Nanobody mutations at the surface of a Spirosoma response regulator

The target is a response regulator receiver protein from Spirosoma, possibly a single domain of it. Its binding site combines a largely hydrophobic strand with neighboring helices and loops that carry several charged residues.

Target sequence: MYMDTRTERGLVIFIATDSDDEFYFYRQAFADVCPVAILYFFTRKGDLLDALKQDIYPKPALIVMDWNMAARKGYVVLSWLAQSPVWQVIPVVIMTDAHKPVDEVKCAQLGYELVLPKEPSYTKQLKQLRGLVRAFM

Starting nanobody (VHH): DVQLQASGGGSVQAGGSLRLSCVASQNLSYNSQLGWYRQVPGSQRERVALIFRGFTSYAGSVEGRFTISRDNAKNSIYLQMNNLKPEDSAVYYCRALLAGAYWGQGTQVTVSS

The two are predicted to dock like this:
């Protein structure tokens, strides 16, 4: 039996992805990179915007968002985050597939300048995520 | 509009070092994504290094050899390039991303074997 010394609430990460493979990847990667992190996963079916508006989750230190989620419905999630005084200060990293064109300028116009391609190997993906944890958490 | 002036390129022998500088015409926001790119004739520009607040990222081919940094008081970004190789020869461009993409004019780096 694991003794509950109280749930850690200081290192919350929101992960918005519409891929089951990405869900397992992030769960495994963050268990290595930041085992104390509390991960909340948001899929396309769960409607990330509605979940954010319900405001029933702890505020994250970092939001990791797939490009497909960021660009969905005319960038509605990014626009909403950018207009909220509370949410606009939370770092967002937008993750892209390699070789897919993305509109970095549009994201920057909304105030989200950090768009990163996913690295090609697991080792490099871990290094990328460690860098994000170190910089923002 | 932001204007970026890149400098510090030149010719060096393999194993040498260079430091590139890029000065912005106005204050760069703390939230600006700043980077260095390089291009050889006939190829697309490739990202070499990126800095965003405290986060840095490097192309695999330069990891461990190049270091990006910024000096907000001088509105400048830098690229320290160590252990240069002939394949690092290119025109190097700085870029600032802050509601638009703004590019420096480029500075030539030539590494001889």
């Amino acid at each position: 039996m694991y003794m509950d010394t109280r749930t850690e609430r200081g290192l919350v990460i929101f992960i918005a992805t519409d891929s089951d493979d990405e869900f397992y990847f992030y769960r495994q990667a963050f268990a290595d990179v930041c085992p104390v992190a509390i991960l909340y996963f948001f899929t396309r079916k769960g409607d990330l915007l509605d979940a954010l508006k319900q405001d029933i989750y702890p505020k994250p230190a970092l939001i990791v968002m797939d490009w497909n989620m960021a660009a969905r419905k005319g960038y509605v999630v990014l626009s909403w985050l950018a207009q909220s005084p509370v949410w606009q200060v939370i770092p967002v990293v937008i993750m892209t597939d390699a070789h897919k064109p993305v509109d970095e300028v549009k994201c920057a116009q909304l105030g989200y300048e950090l768009v990163l391609p996913k690295e090609p190997s697991y080792t490099k993906q871990l290094k990328q995520l460690r860098g994000l944890v170190r910089a923002f958490m | 509009d932001v204007q970026l002036q890149a400098s510090g390129g030149g010719s060096v022998q393999a194993g040498g070092s260079l430091r590139l500088s890029c000065v912005a015409s106005q204050n760069l926001s703390y939230n600006s994504q700043l980077g260095w790119y390089r291009q050889v004739p006939g190829s697309q520009r490739e990202r070499v290094a990126l800095i965003f607040r405290g986060f840095t990222s490097y192309a695999g081919s330069v990891e461990g050899r190049f270091t990006i940094s910024r000096d907000n008081a001088k509105n400048s970004i830098y690229l320290q390039m160590n252990n240069l190789k002939p394949e690092d020869s290119a025109v190097y461009y700085c870029r600032a991303l802050l509601a638009g993409a703004y590019w420096g004019q480029g500075t030539q780096v030539t590494v001889s074997s």

Every structure and outcome here is a computational prediction, untested by experiment.

Initially, binder F55 in CDR2 lies against target L114, L116, G131, L132 and F136, with binder F52 and R53 alongside. Binder Q33 in CDR1 hydrogen-bonds to the backbone of target E113. In CDR3, L97 rests on target E104, V105 and A108, and R95 forms a salt bridge with E104. Framework E63 pairs with target K127.

All mutations are in the binder. Each variant is made from, and compared with, the incumbent, meaning the best design so far. Its mutations carry forward only if it becomes the new incumbent.

1. R53E/F55R/A101V is predicted to destabilize the complex greatly, leaving no reliable binding pose. R53, which lies against target F136, reverses its charge, while A101 only grazes target V105. Placing a charged arginine on the hydrophobic patch under F55 is a plausible cause, but the three effects cannot be separated.

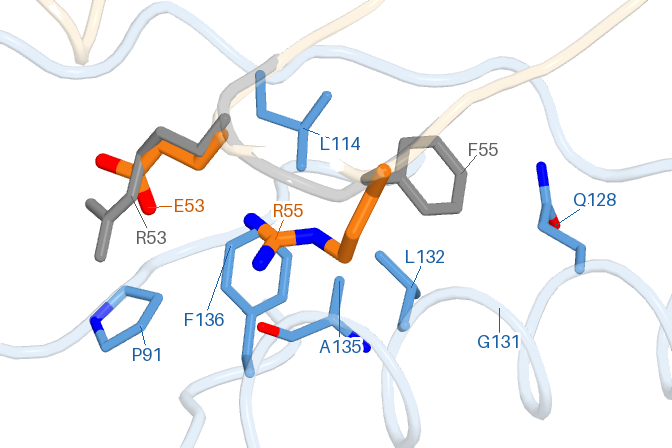
F55R and R53E overlaid on the earlier pose near target L114, L132 and F136, with old side chains gray, new ones orange and target residues blue. Only one of the repeated predictions is pictured each time, with dashes for its possible hydrogen bonds; the text follows the consensus of the predictions, so the two can differ.

2. R95Y is a much poorer predicted binder and cannot be placed confidently on the target. Tyrosine lacks the positive charge that pairs arginine with target E104, which suggests that this salt bridge helps anchor CDR3.

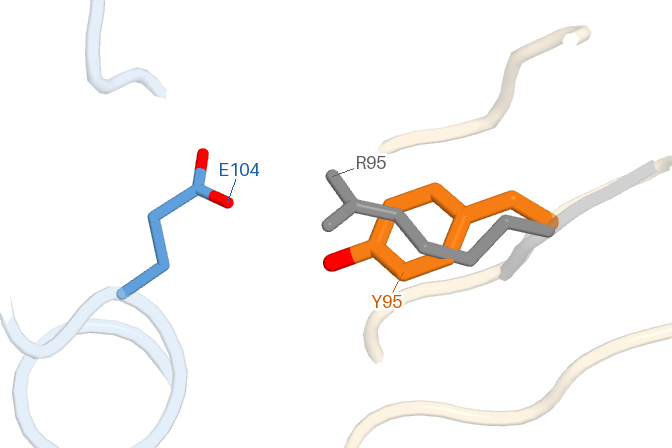
R95Y overlaid on the earlier pose beside target E104.

3. F55W brings a large predicted loss, with no dependable pose. Tryptophan is still aromatic, but it is bulkier and carries a polar NH. The patch around target L114, L116 and L132 may therefore select for shape as well as hydrophobicity.

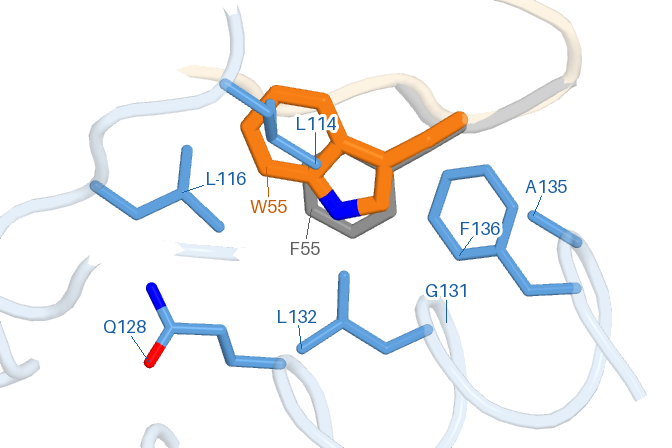
F55W superimposed on the earlier pose among target L114, L116, G131, L132 and F136.

4. Q33D/F52H/A99G/G100N is a poorer predicted binder. D33 still touches target E113 but loses the hydrogen bond to its backbone, and puts one acid beside another. H52 keeps target L114 and F136 but releases E113, while positions 99 and 100 remain marginal contacts. Q33D is a reasonable suspect, though it is not tested alone.

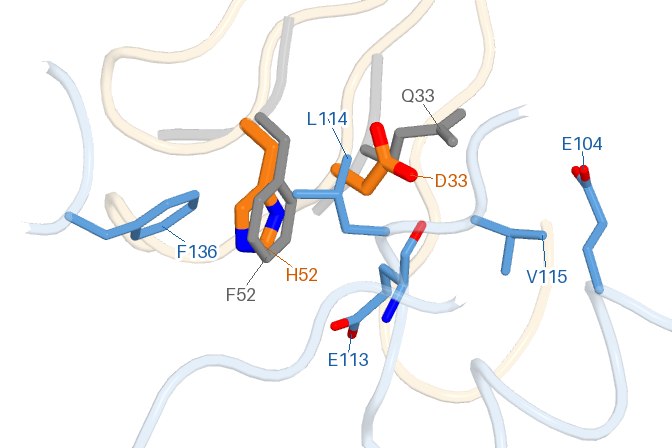
F52H and Q33D with target E113, L114 and F136.

5. L50Y is predicted to destabilize the complex severely, and its placement becomes uncertain. This CDR2 leucine only brushes target L114 and L116, yet light contact need not mean spare room. A tyrosine ring may crowd the strand or the binder's own side chains.

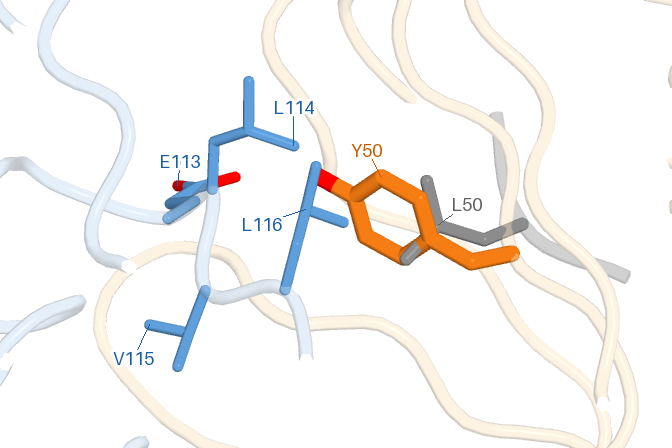
L50Y beside target residues E113 to L116.

6. With N31T/Q33W/R53E, the predicted loss is large and no convincing pose emerges. N31 scarcely reaches target E113, but tryptophan replaces the glutamine bonded to that residue's backbone, and an acid replaces the arginine against target F136. Either the bulk or the charge could be responsible.

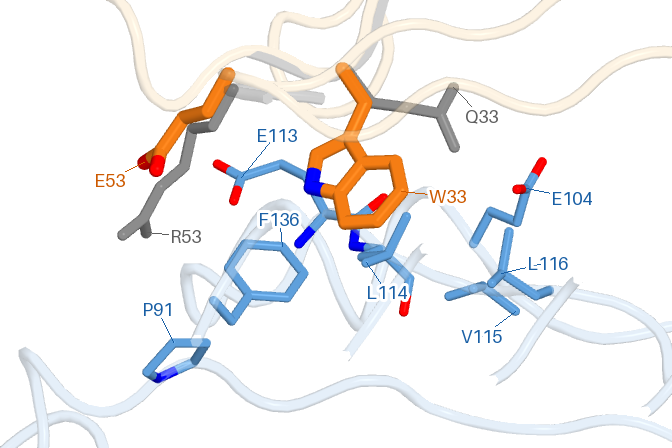
Q33W and R53E overlaid on the earlier pose near target P91, E113 and F136.

7. A101K gives a predicted loss. Alanine grazes target V105, whereas lysine finds no lasting partner. Elsewhere, binder L98 gains contact with target A108, Q33 bonds to target E113 through its own backbone in place of the original bond, and R95 loses its salt bridge to target E104. The cost thus appears to be indirect.

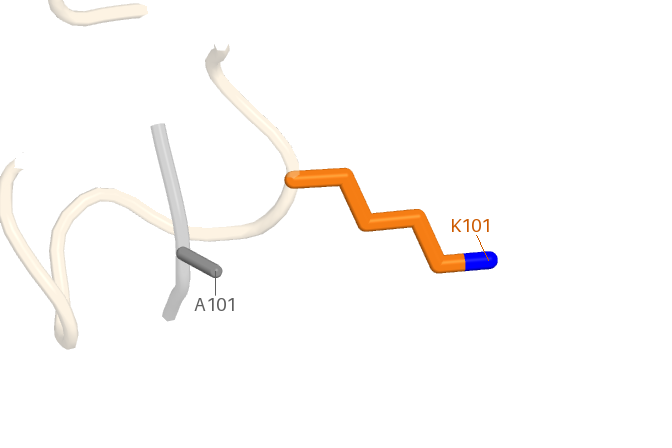
A101K with the old binder laid onto the new pose and no target residue close enough to draw.

8. S57E is predicted to stabilize the complex and becomes the incumbent. Serine at this CDR2 position has no steady target contact, but the longer glutamate reaches target Q128 and forms a hydrogen bond. That benefit apparently outweighs sitting near the like charge of target E119.

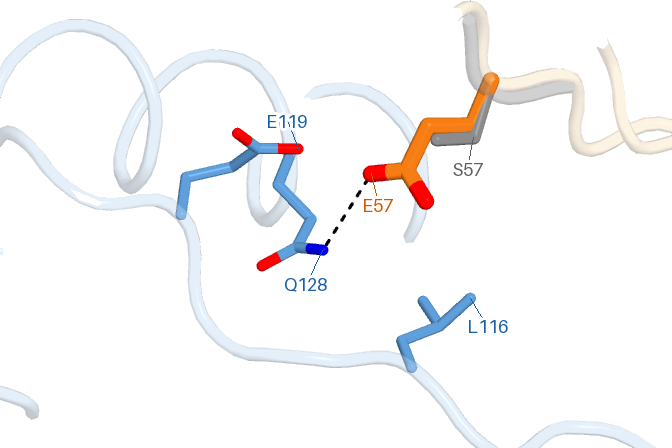
S57E with target L116, E119 and Q128.

9. F52H/G54R/T56I is a better predicted binder and takes over as incumbent. Where glycine hardly meets target A135, R54 lies against it and hydrogen-bonds to its backbone. H52 retains target L114 but gives up E113 and F136, and position 56 stays out of steady contact. The new bond could explain the gain, although the credit cannot be divided.

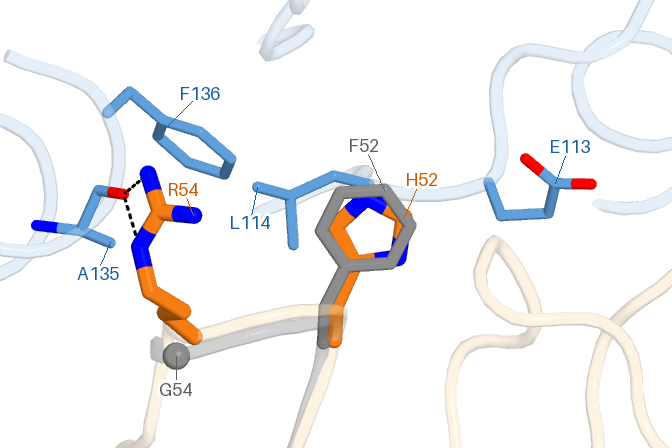
F52H and G54R with target E113, L114, A135 and F136.

10. S32F/H52F/R54N/L97F produces a large predicted loss, without a trustworthy pose. It shortens the side chain bonded to target A135, restores F52, and introduces rings near target E113 and the E104 helix. Lost reach and crowding are both possible explanations.

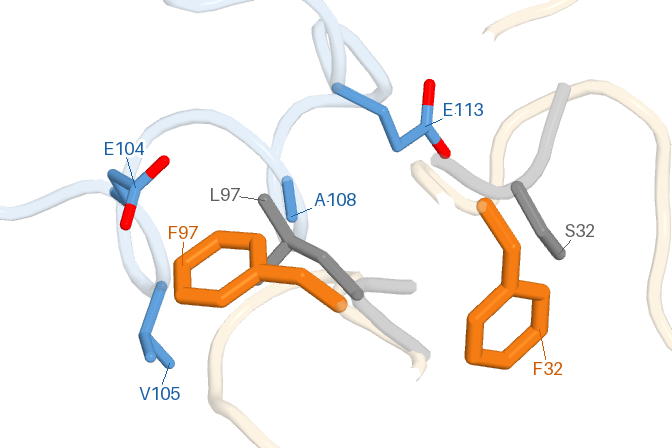
L97F and S32F superimposed on the earlier pose near target E104, V105, A108 and E113.

11. E57Y/R95Y/A99Q is a far poorer predicted binder, and its position on the target is unresolved. It replaces the partners of target Q128 and E104, along with A99, whose backbone bonds to target Q109 in the incumbent. Given variant 2, R95Y may be enough to explain this.

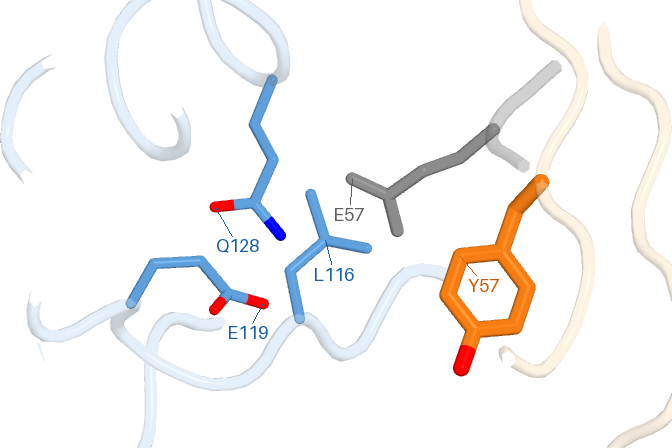
E57Y beside target L116, E119 and Q128.

12. E57P/L98K/A101Y is predicted to destabilize the complex strongly, again with no reliable pose. Proline cannot reproduce glutamate's hydrogen bond to target Q128 and may distort the CDR2 backbone. The two CDR3 mutations alter only faint contacts but could also contribute.

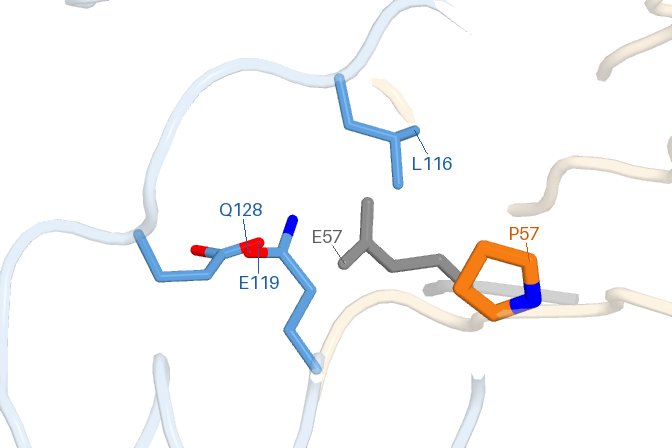
E57P near target L116, E119 and Q128.

13. For E57Y/A99G/A101E, the predicted loss is large. Y57 merely skims target E119 and forfeits the Q128 bond, while G99 loses the backbone bond to target Q109, and L97 leaves target E104. E101 now rests on target V105 and binder R47 forms a salt bridge with target E104, but these additions evidently do not compensate.

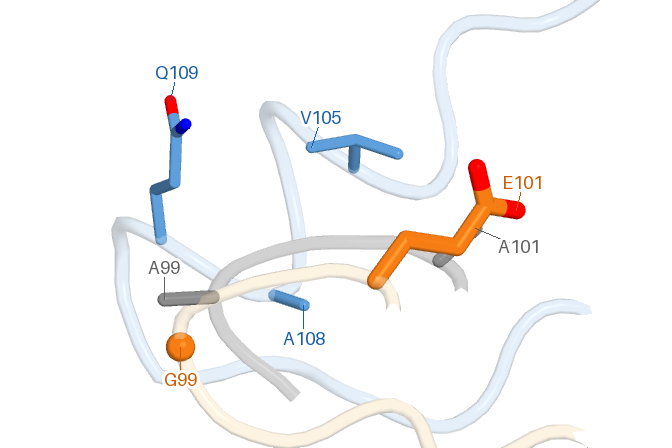
A99G and A101E with target V105, A108 and Q109.

14. E57S makes a much poorer predicted binder. Restoring serine removes the hydrogen bond to target Q128 and leaves no steady contact. This single reversal supports variant 8 and shows that glutamate still matters after the neighboring CDR2 changes.

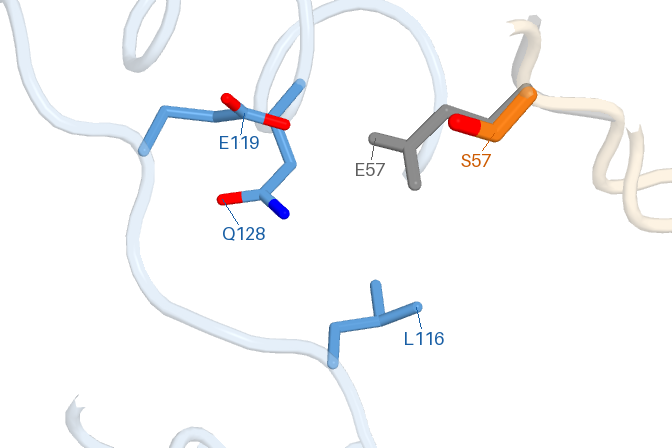
E57S with target L116, E119 and Q128.

15. L97R/L98N/G100A leads to a large predicted loss and no credible pose. Two CDR3 leucines become charged or polar, including the one covering target V105 and A108. Arginine might seem suited to nearby target E104, but hydrophobic contact may matter more here.

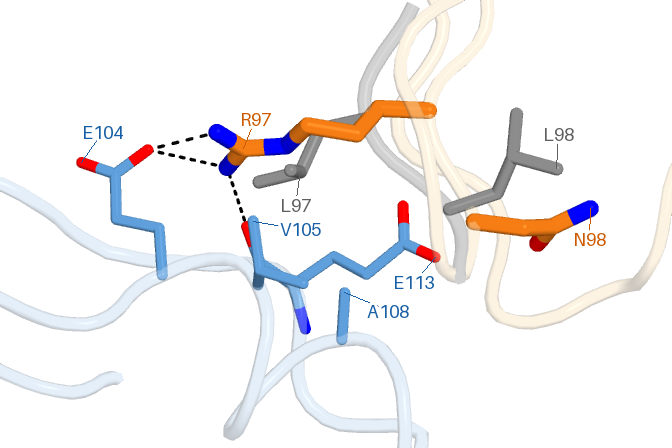
L97R and L98N near target E104, V105, A108 and E113.

16. S32A/Q33S/A99G/G100N yields a predicted gain and becomes the incumbent. S33 preserves the hydrogen bond to the backbone of target E113, and binder L97 now also touches E113, perhaps because serine leaves more room. A32 has no steady contact, G99 loses the bond to target Q109, and N100 remains peripheral. Variant 4 shares A99G/G100N, so the contrast hints at the importance of position 33 without isolating it.

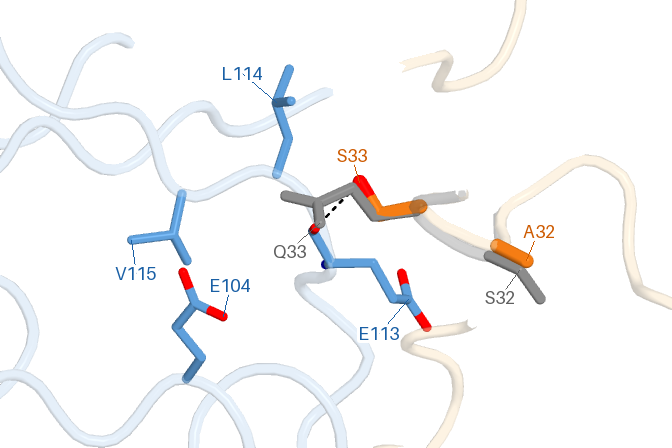
Q33S and S32A with target E104, E113, L114 and V115.

17. R53K/L97S/N100T is predicted to destabilize the complex greatly. S97 trades leucine's packing against target E104, A108 and E113 for a hydrogen bond to E113, and T100 makes no steady contact. K53 settles against target F136, and binder H52 and G99 gain contacts with E113, but the S33 hydrogen bond and R95 salt bridge disappear. Leucine may help hold those polar anchors in register.

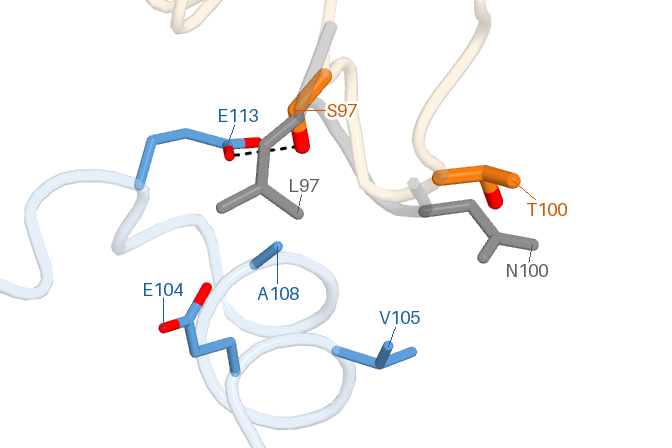
L97S and N100T with target E104, V105, A108 and E113.

18. A101M leaves predicted binding essentially unchanged, so the incumbent stays. Methionine lies against target E104 and V105, where alanine only brushes V105. Extra contact at this edge seems to add little.

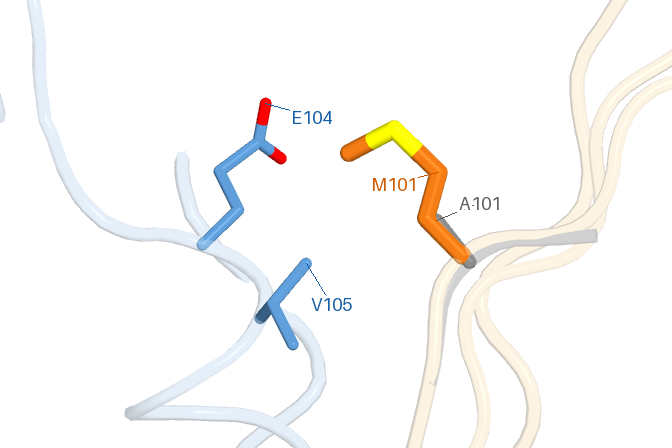
A101M beside target E104 and V105.

The best design overall is variant 16, a far better predicted binder than the starting nanobody. It carries S32A/Q33S/F52H/G54R/T56I/S57E/A99G/G100N.

Final sequence: DVQLQASGGGSVQAGGSLRLSCVASQNLSYNASLGWYRQVPGSQRERVALIHRRFIEYAGSVEGRFTISRDNAKNSIYLQMNNLKPEDSAVYYCRALLGNAYWGQGTQVTVSS

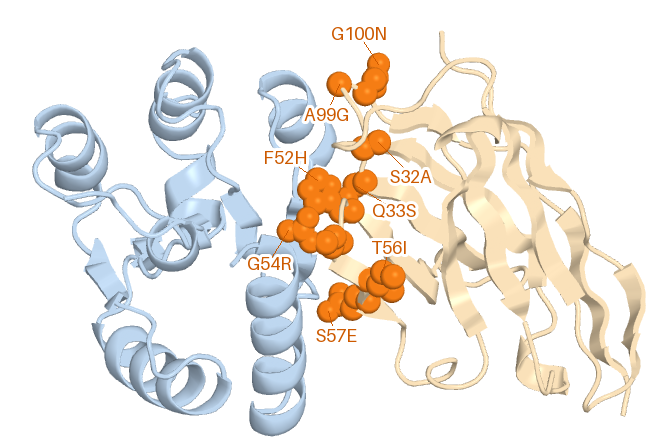
The whole final complex, with the target pale blue, the binder pale orange and side chains that differ from the start shown as orange spheres.

The predictions favor a closely fitted hydrophobic center surrounded by polar anchors. Phenylalanine at binder position 55 covers target L114, L116, G131, L132 and A135, with binder H52 alongside on L114 and F136. Leucine at 97 covers target E104, A108 and E113, and binder L98 also meets E113.

Among the anchors, single mutations support glutamate at 57, facing target Q128, and arginine at 95, facing target E104. Combined mutations suggest a neutral hydrogen-bonding side chain such as serine at 33 for the target's E113 backbone, and arginine at 54 for its A135 backbone. The salt bridge from binder E63 to target K127 is retained but never probed.

The predictions argue against larger rings at 50 and 55 and lysine at 101. Less directly, they also disfavor charge at 55, an acid at 33 or 53, and polar replacements for L97. New contacts are expected to be worth little when they come at the expense of the existing anchors.